The starting design was a nanobody set against a peptidyl-prolyl cis-trans isomerase from Actinomycetes, with CDR3 lodged in a largely hydrophobic pocket.

Target sequence: MENMNVSGEFGRKPTLEFTDSTPSDELLVEVLHEGDGQVVEPGDTIHCHYLGQVWDGNVFDNSYDRGAPLSFQIGVGMVIPGWDEGLVGKRVGDRVLLSIPAELGYGERGVPQAGIPGGATLVFVTDILGVN

Starting nanobody: EVQLVESGGGVVQPGGSLRLSCAASGFTSGGYITYWYRQAAGIERELIATIFSGGNTEYVDSVKGRFTISRDNSENTMYLQMNSLRAEDTGLYYCARRLSLLLRYYYWGQGTLVTVSS

Predicted complex (target, then binder):
């Protein structure tokens, strides 16, 4: 992704560096590492490590430091829309970079107490570890 | 099996204090967001307190300065300390938990009844 860099290998906590404070206003999806596993379909339960960061801002969540992946049903509205749209069709073993505009994330309201201002574009690095 | 079980409810006079507990079991990771809600008869369930994964808290105006949400180091027990109780605080109190801000669904307890009456 042109205005930022991601360091780190699949399965390990990444580091994000931004070269521009202005994100895209659209959902951007990039596969940083291609897996060879099962394709993720809507309704699947998937298991992910992830790091979430405000564009050019704070890391607000990550599963790597917790030592446990997040498991959930994809494509059915159980997660923020940017994840449903960005992860369906990816493969187990993919590392996916997501740039999520506010309307597909936490909106104009944000979650300020968790460090997510209103209108924030979110960046996620998501490792798809498995599907059931 | 994931469970949340509230306790500590009871009858108390106006101006009194109660401490509610929420016992969590079956959760395997940290980083949860924990909430207390309450529901008075004939009214929709109201969010009153939040503790985020980083420890930051948020309260509805009607309980600020009187109620405190907290958790133990293991995150297996969460608390709501209620001071200066008023009749309008009467209701069924629920704890709820999300595994992550990404997830749109909550785990709920069954509730514990708080009655504030003279």
């Amino acid at each position: 992704m042109e205005n930022m860099n991601v360091s780190g290998e699949f399965g390990r906590k990444p580091t994000l560096e931004f070269t521009d404070s202005t994100p895209s206003d659209e959902l951007l999806v990039e596969v940083l590492h291609e897996g060879d596993g099962q394709v993720v379909e809507p309704g699947d339960t998937i298991h992910c490590h992830y790091l979430g960061q405000v564009w050019d801002g704070n890391v607000f969540d990550n599963s790597y430091d917790r030592g446990a992946p997040l498991s959930f049903q994809i494509g059915v509205g159980m997660v923020i829309p940017g994840w449903d749209e960005g992860l369906v069709g990816k493969r187990v073993g993919d590392r996916v970079l997501l740039s999520i505009p506010a309307e597909l994330g936490y909106g104009e309201r944000g979650v300020p107490q968790a460090g997510i201002p209103g209108g924030a574009t979110l960046v996620f690095v998501t490792d798809i570890l498995g599907v059931n | 099996e994931v469970q949340l079980v509230e306790s500590g409810g009871g009858v108390v006079q106006p101006g009194g204090s109660l401490r509610l507990s929420c016992a969590a079991s079956g959760f395997t990771s940290g980083g949860y967001i924990t909430y207390w809600y309450r529901q008075a008869a004939g009214i929709e369930r109201e969010l009153i307190a939040t503790i985020f994964s980083g420890g930051n808290t948020e309260y509805v105006d009607s309980v600020k300065g009187r109620f405190t949400i907290s958790r133990d180091n293991s995150e297996n027990t969460m608390y709501l300390q209620m001071n200066s109780l008023r009749a309008e605080d009467t209701g069924l109190y629920y704890c709820a938990r999300r595994l992550s801000l990404l997830l749109r669904y909550y785990y709920w307890g069954q509730g514990t009844l708080v009655t504030v009456s003279s």

All structures and binding outcomes here were predicted, with no measured affinities behind them. Numbering ran sequentially along each chain rather than by an antibody scheme.

In CDR3, Leu102 lay among target Tyr50, Leu70, Ile80, Trp83 and Phe124, while Leu103 rested on target Leu70 and Phe72. The backbones of Leu101, Leu102 and Arg104 hydrogen-bonded to target Tyr106, Ile80 and Met78, respectively, and Ser100 bonded to target Tyr50 and Asp61. In CDR2, Phe52, Asn56 and Glu58 gathered around target Gln113. CDR1 contributed a bond from the Gly30 backbone to target Arg66. This design was the first reference, meaning the best so far, from which each mutant was made.

Phe52→Thr was predicted to bind worse. The phenyl ring had covered target Val111, Gln113 and Ala114, whereas threonine only grazed Gln113 and was probably too short to span the patch. Binder Leu101 also shifted its packing from target Tyr106 to Phe60.

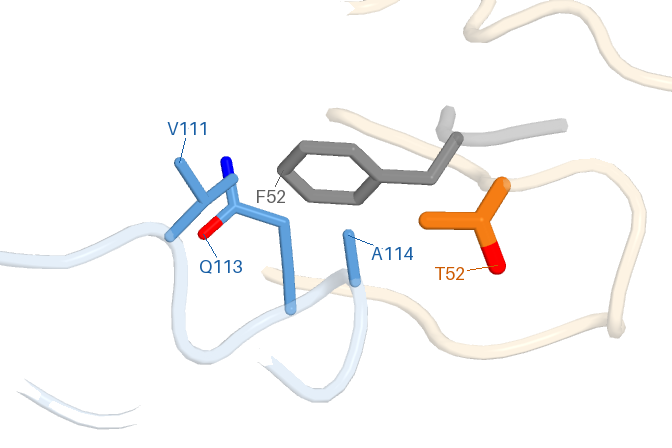
Phe52→Thr beside target Val111, Gln113 and Ala114, with the old side chain gray, the new one orange and target residues blue. Throughout, dashed lines are the polar contacts of just the one model drawn; the discussion ignores those that don't recur across predictions.

Leu102→Val/Arg104→Leu left the modelled interaction about as strong as before. Valine still reached target Trp83 and Phe124 but gave up packing against Tyr50, Leu70 and Ile80. Leu104 kept arginine's contacts with target Met78 and Val79 and added Ile80, perhaps offsetting the loss. Both backbone bonds survived. The pair was not carried forward.

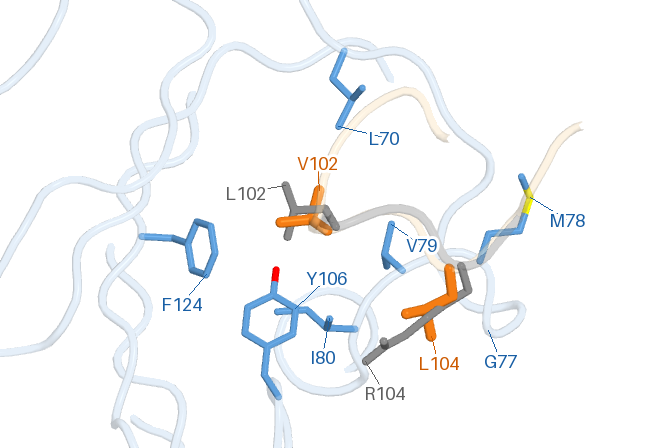
Leu102→Val/Arg104→Leu among target Leu70, Met78, Val79, Ile80 and Phe124.

Thr57→Leu/Ser100→Phe was strongly disfavored by the calculation. Thr57 in CDR2 had only skimmed target Gln113, while Ser100 had bonded to target Tyr50 and Asp61. The mutant could not be placed reliably, so its contacts were unknown. Replacing a small hydroxyl with a bulky ring was a plausible cause, though neither substitution was tested alone.

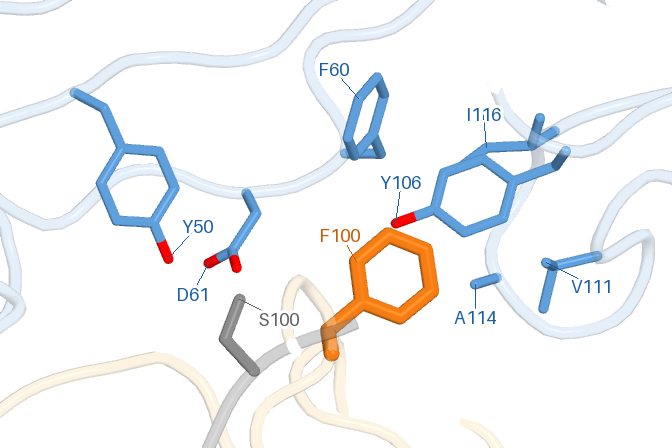
Ser100→Phe with target Tyr50, Phe60, Asp61 and Tyr106.

Glu58→Asp made no appreciable difference to predicted binding, and glutamate stayed. The shorter acid retained only a marginal contact with target Gln113, suggesting that the packing of Glu58 there contributed little.

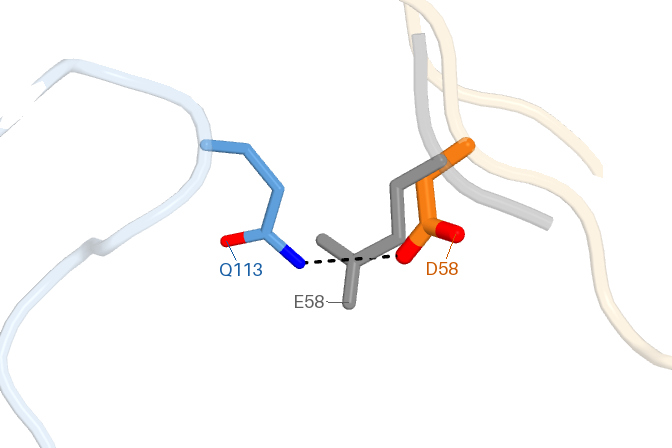
Glu58→Asp next to target Gln113.

Gly54→Asn was predicted to bind more tightly. Glycine had made no lasting contact from this CDR2 position, but asparagine hydrogen-bonded to the backbone of target Gln113. Its short amide probably added an anchor on a helical residue already held by binder Asn56. This mutant became the reference.

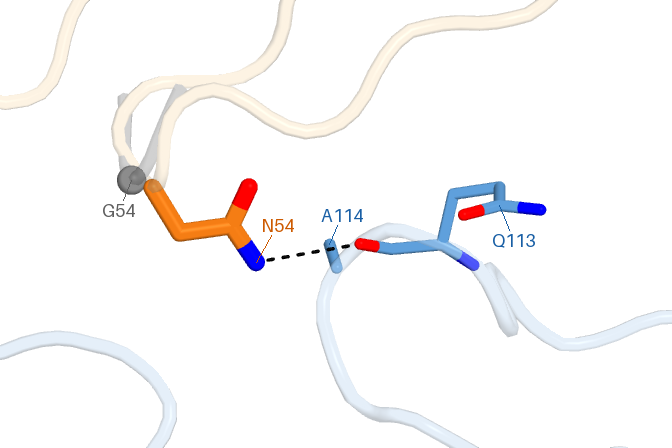
Gly54→Asn beside target Gln113 and Ala114.

With Gly30→Glu/Phe52→Gln, the modelled interaction got much weaker. Glu30 lay against target Arg66, but glycine's backbone bond to it was gone. Gln52 touched target Gln113 alone, leaving nonpolar Val111 and Ala114, and binder Leu102 lost a backbone bond to target Tyr106. Any attraction between the new acid and the arginine apparently failed to compensate, although the two substitutions' effects could not be separated.

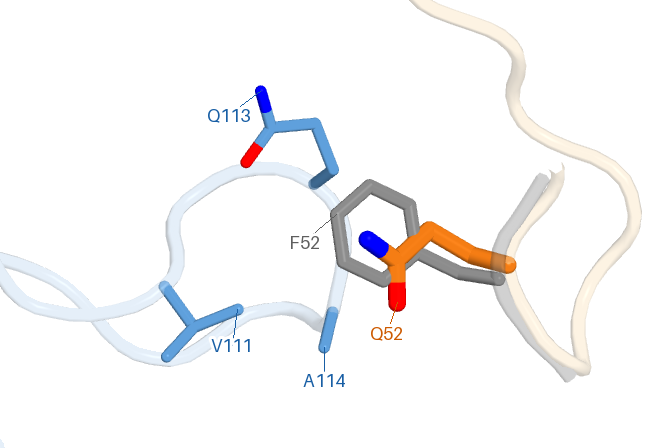
Phe52→Gln with target Val111, Gln113 and Ala114.

Glu58→His was predicted to destabilize the complex. Histidine still leaned on target Gln113, but binder Asn54 lost its bond to that residue, and binder Arg104 lost contact with target Pro81. Since aspartate had been tolerated, the ring or the missing negative charge may have unsettled the arrangement around Gln113.

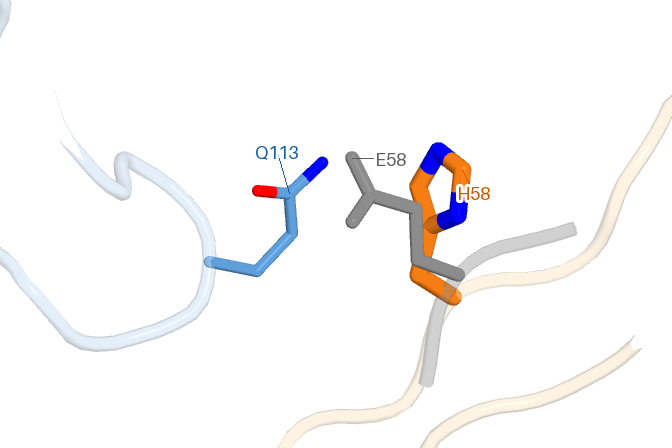
Glu58→His next to target Gln113.

Ser29→Asn was neutral in the calculation and was not kept. This CDR1 serine had brushed target Arg66, Ala68 and Pro69. Asparagine settled more firmly on Ala68, but that peripheral contact seemed to be worth little.

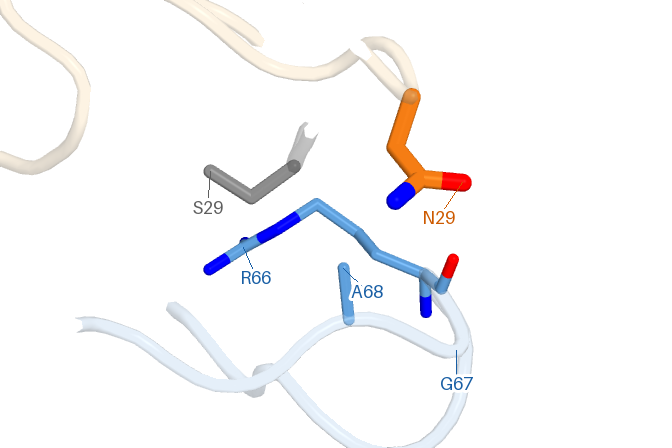
Ser29→Asn near target Arg66, Gly67 and Ala68, with the old binder overlaid on the new pose.

Ser29→Val was predicted to bind more weakly. Valine found no persistent partner, and neighboring Gly30 lost its backbone bond to target Arg66. A nonpolar, β-branched residue may have suited this loop's shape less well than serine or asparagine.

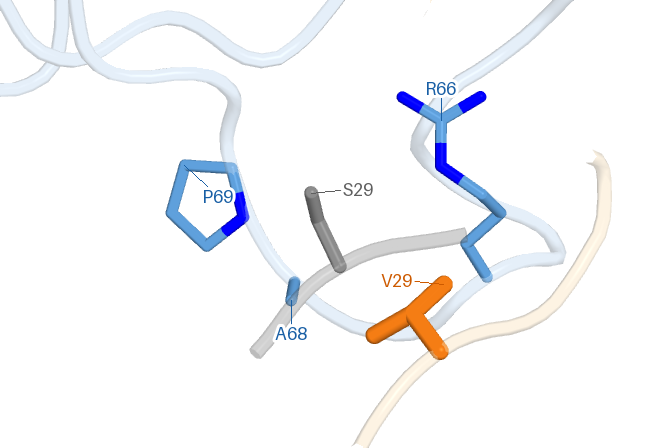
Ser29→Val near target Arg66, Ala68 and Pro69.

Leu101→Phe was predicted to bind far worse. The ring kept leucine's backbone bond to target Tyr106 and its packing against Tyr106 and Val111, and also reached Ala114. However, binder Phe52 came away from Val111 and Ala114, and binder Gly30 lost its bond to target Arg66. The enlarged CDR3 residue appeared to compete with CDR2 for the same surface.

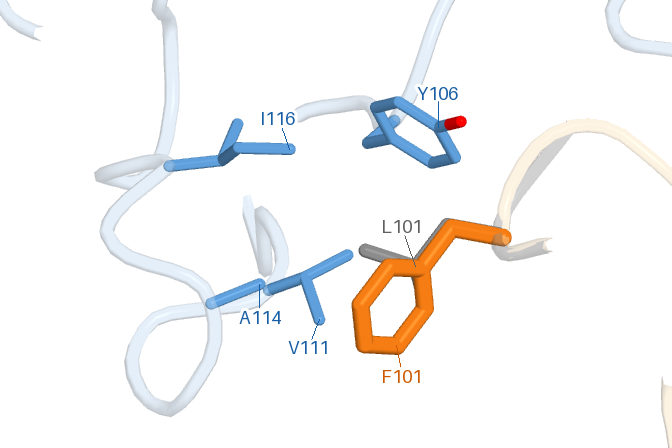
Leu101→Phe among target Tyr106, Val111, Ala114 and Ile116.

Asn54→Met/Tyr105→Ile greatly weakened the modelled interaction. Methionine, lacking an amide, gave up the bond to target Gln113 and made no stable contact in its place. In CDR3, Ile105 rested on target Met78 as tyrosine had, but binder Arg104 left target Pro81. The missing bond probably explained part of the decline, with the share of Ile105 unresolved.

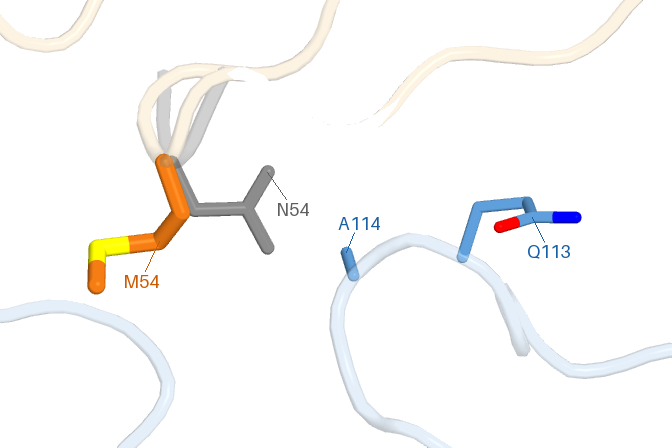
Asn54→Met beside target Gln113 and Ala114.

Leu99→Val was predicted to bind about as well as the reference, which was retained. The smaller CDR3 side chain nearly lost touch with target Leu70, so close packing from this position appeared dispensable.

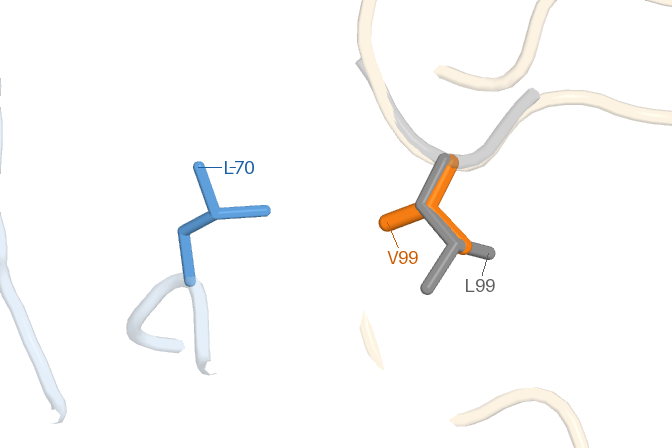
Leu99→Val next to target Leu70.

Gly30→Tyr/Asn56→His was heavily disfavored by the calculation. Tyr30 preserved the backbone bond to target Arg66. His56 still lay against target Gln113 but no longer bonded to its backbone, and binder Arg104 lost target Pro81. The pattern pointed to a role for the Asn56 amide, though a cost from replacing the flexible glycine could not be excluded.

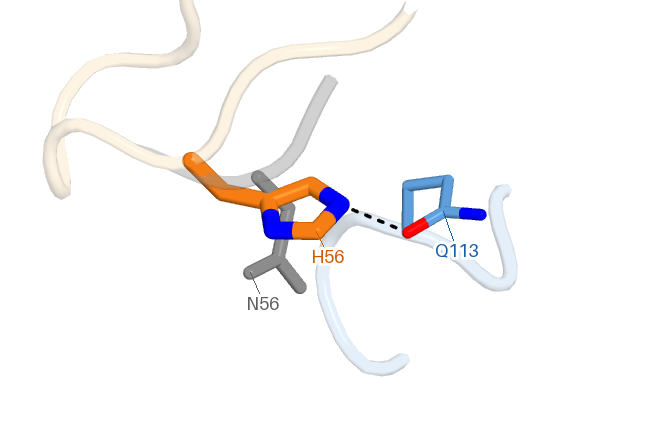
Asn56→His beside target Gln113.

Thr28→Pro/Leu103→Ile was predicted to stabilize the complex. Proline dropped a faint CDR1 contact with target Ala68, while Ile103 kept target Leu70 and Phe72 and added Met78. Yet binder Gly30 lost its bond to target Arg66, as did binder Ser100 with target Tyr50 and Asp61, so the contacts did not readily explain the gain. A better hydrophobic fit or a stiffer CDR1 might have contributed. Both substitutions joined Asn54 in the reference.

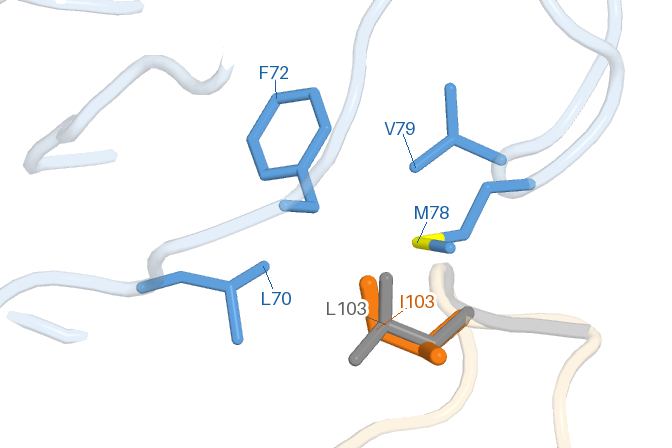
Leu103→Ile among target Leu70, Phe72, Met78 and Val79.

With Leu99→Ile/Leu102→Gln, the modelled interaction got stronger. Position 99 only grazed target Leu70, before and after. Gln102 lost Leu70 but kept target Tyr50, Ile80, Trp83 and Phe124, held the backbone bond to Ile80, and added one from its backbone to target Tyr106. Binder Ser100 regained its bonds to target Tyr50 and Asp61 and its contact with Leu70. Glutamine may have filled the pocket while letting the loop seat better, but its effect was not isolated. The pair was carried into the reference.

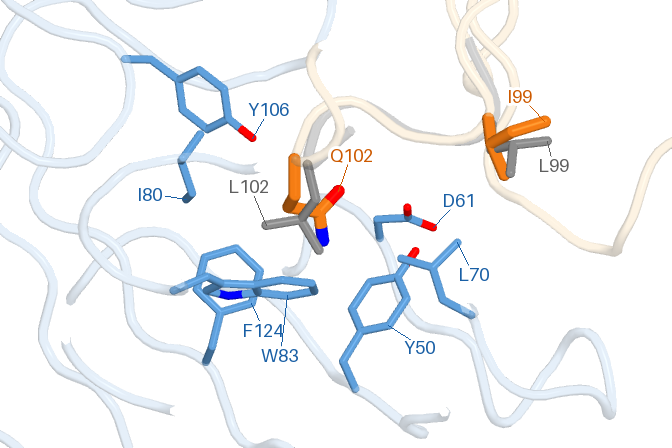
Leu99→Ile/Leu102→Gln with target Tyr50, Asp61, Leu70, Ile80, Trp83, Tyr106 and Phe124.

Phe52→Tyr left predicted binding essentially unchanged. Tyrosine covered the same target residues, Val111, Gln113 and Ala114, suggesting that the ring mattered and the hydroxyl added little. Phenylalanine was kept.

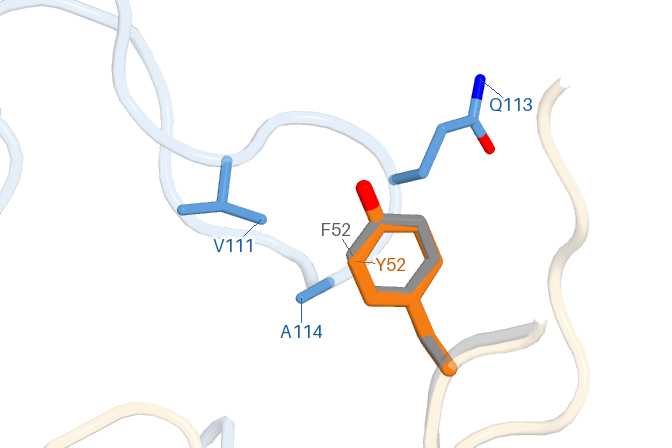
Phe52→Tyr beside target Val111, Gln113 and Ala114.

Leu101→Phe, now made in the updated reference, was predicted to bind much more weakly. The ring kept leucine's contacts with target Tyr106 and added Phe60, Val111 and Ala114, while binder Asn56 stopped packing against target Gln113. That loss alone hardly explained so large a drop, but in both backgrounds extra bulk here came with a disturbance of CDR2.

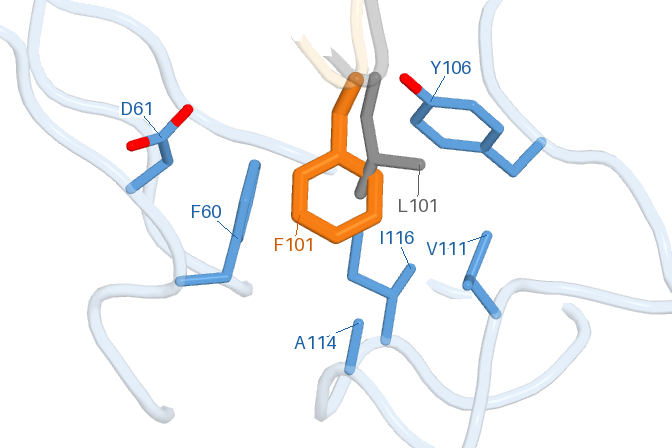
Leu101→Phe among target Phe60, Tyr106, Val111 and Ala114.

Phe52→Met was disfavored by the calculation. Methionine reached target Gln113 and Ala114 but missed Val111. Binder Asn54 lost its bond to Gln113 and binder Asn56 its packing there, although Leu101 picked up target Phe60. Hydrophobicity alone seemed insufficient, and a flat ring may also have helped position the nearby asparagines.

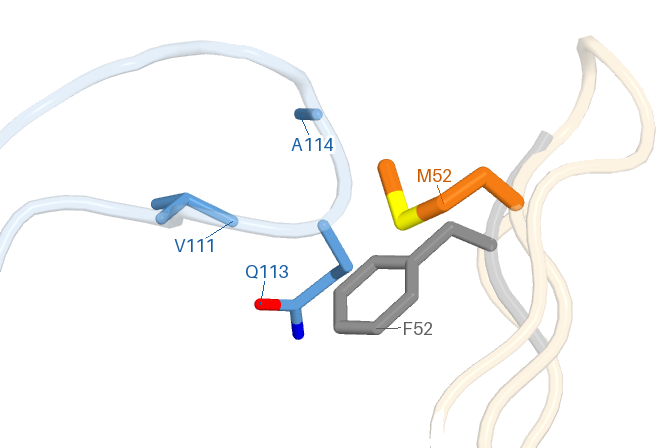
Phe52→Met with target Val111, Gln113 and Ala114.

The best design overall carried Thr28→Pro/Gly54→Asn/Leu99→Ile/Leu102→Gln/Leu103→Ile and was predicted to bind far better than the start. In its confidently modelled interface, binder Gly30 again bonded to target Arg66, and binder Ile103 touched target Leu70 and Phe72 without Met78, so those contacts varied between models.

Final nanobody: EVQLVESGGGVVQPGGSLRLSCAASGFPSGGYITYWYRQAAGIERELIATIFSNGNTEYVDSVKGRFTISRDNSENTMYLQMNSLRAEDTGLYYCARRISLQIRYYYWGQGTLVTVSS

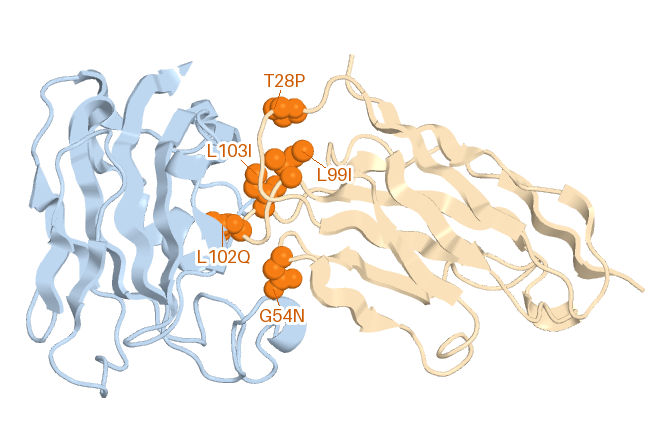
The whole final complex, with the target pale blue, the binder pale orange and side chains that differ from the start as orange spheres.

Against this target, the predictions favored a CDR3 held by backbone bonds to target Met78, Ile80 and Tyr106. The preferred loop had a small hydroxyl at 100 facing target Tyr50 and Asp61, leucine at 101, and a branched aliphatic residue at 103 over target Leu70 and Phe72. The pocket accepted polar glutamine at 102, which was favored together with Ile99, just as Ile103 was favored together with Pro28.

In CDR2, the calculations preferred an aromatic ring at 52 across target Val111, Gln113 and Ala114, asparagines at 54 and 56 bonding to the Gln113 backbone, and an acid at 58. They disfavored phenylalanine at 101, nonaromatic residues at 52, histidine at 58 and valine at 29, as well as the paired substitutions that replaced binder Gly30, Asn54, Asn56 or Ser100.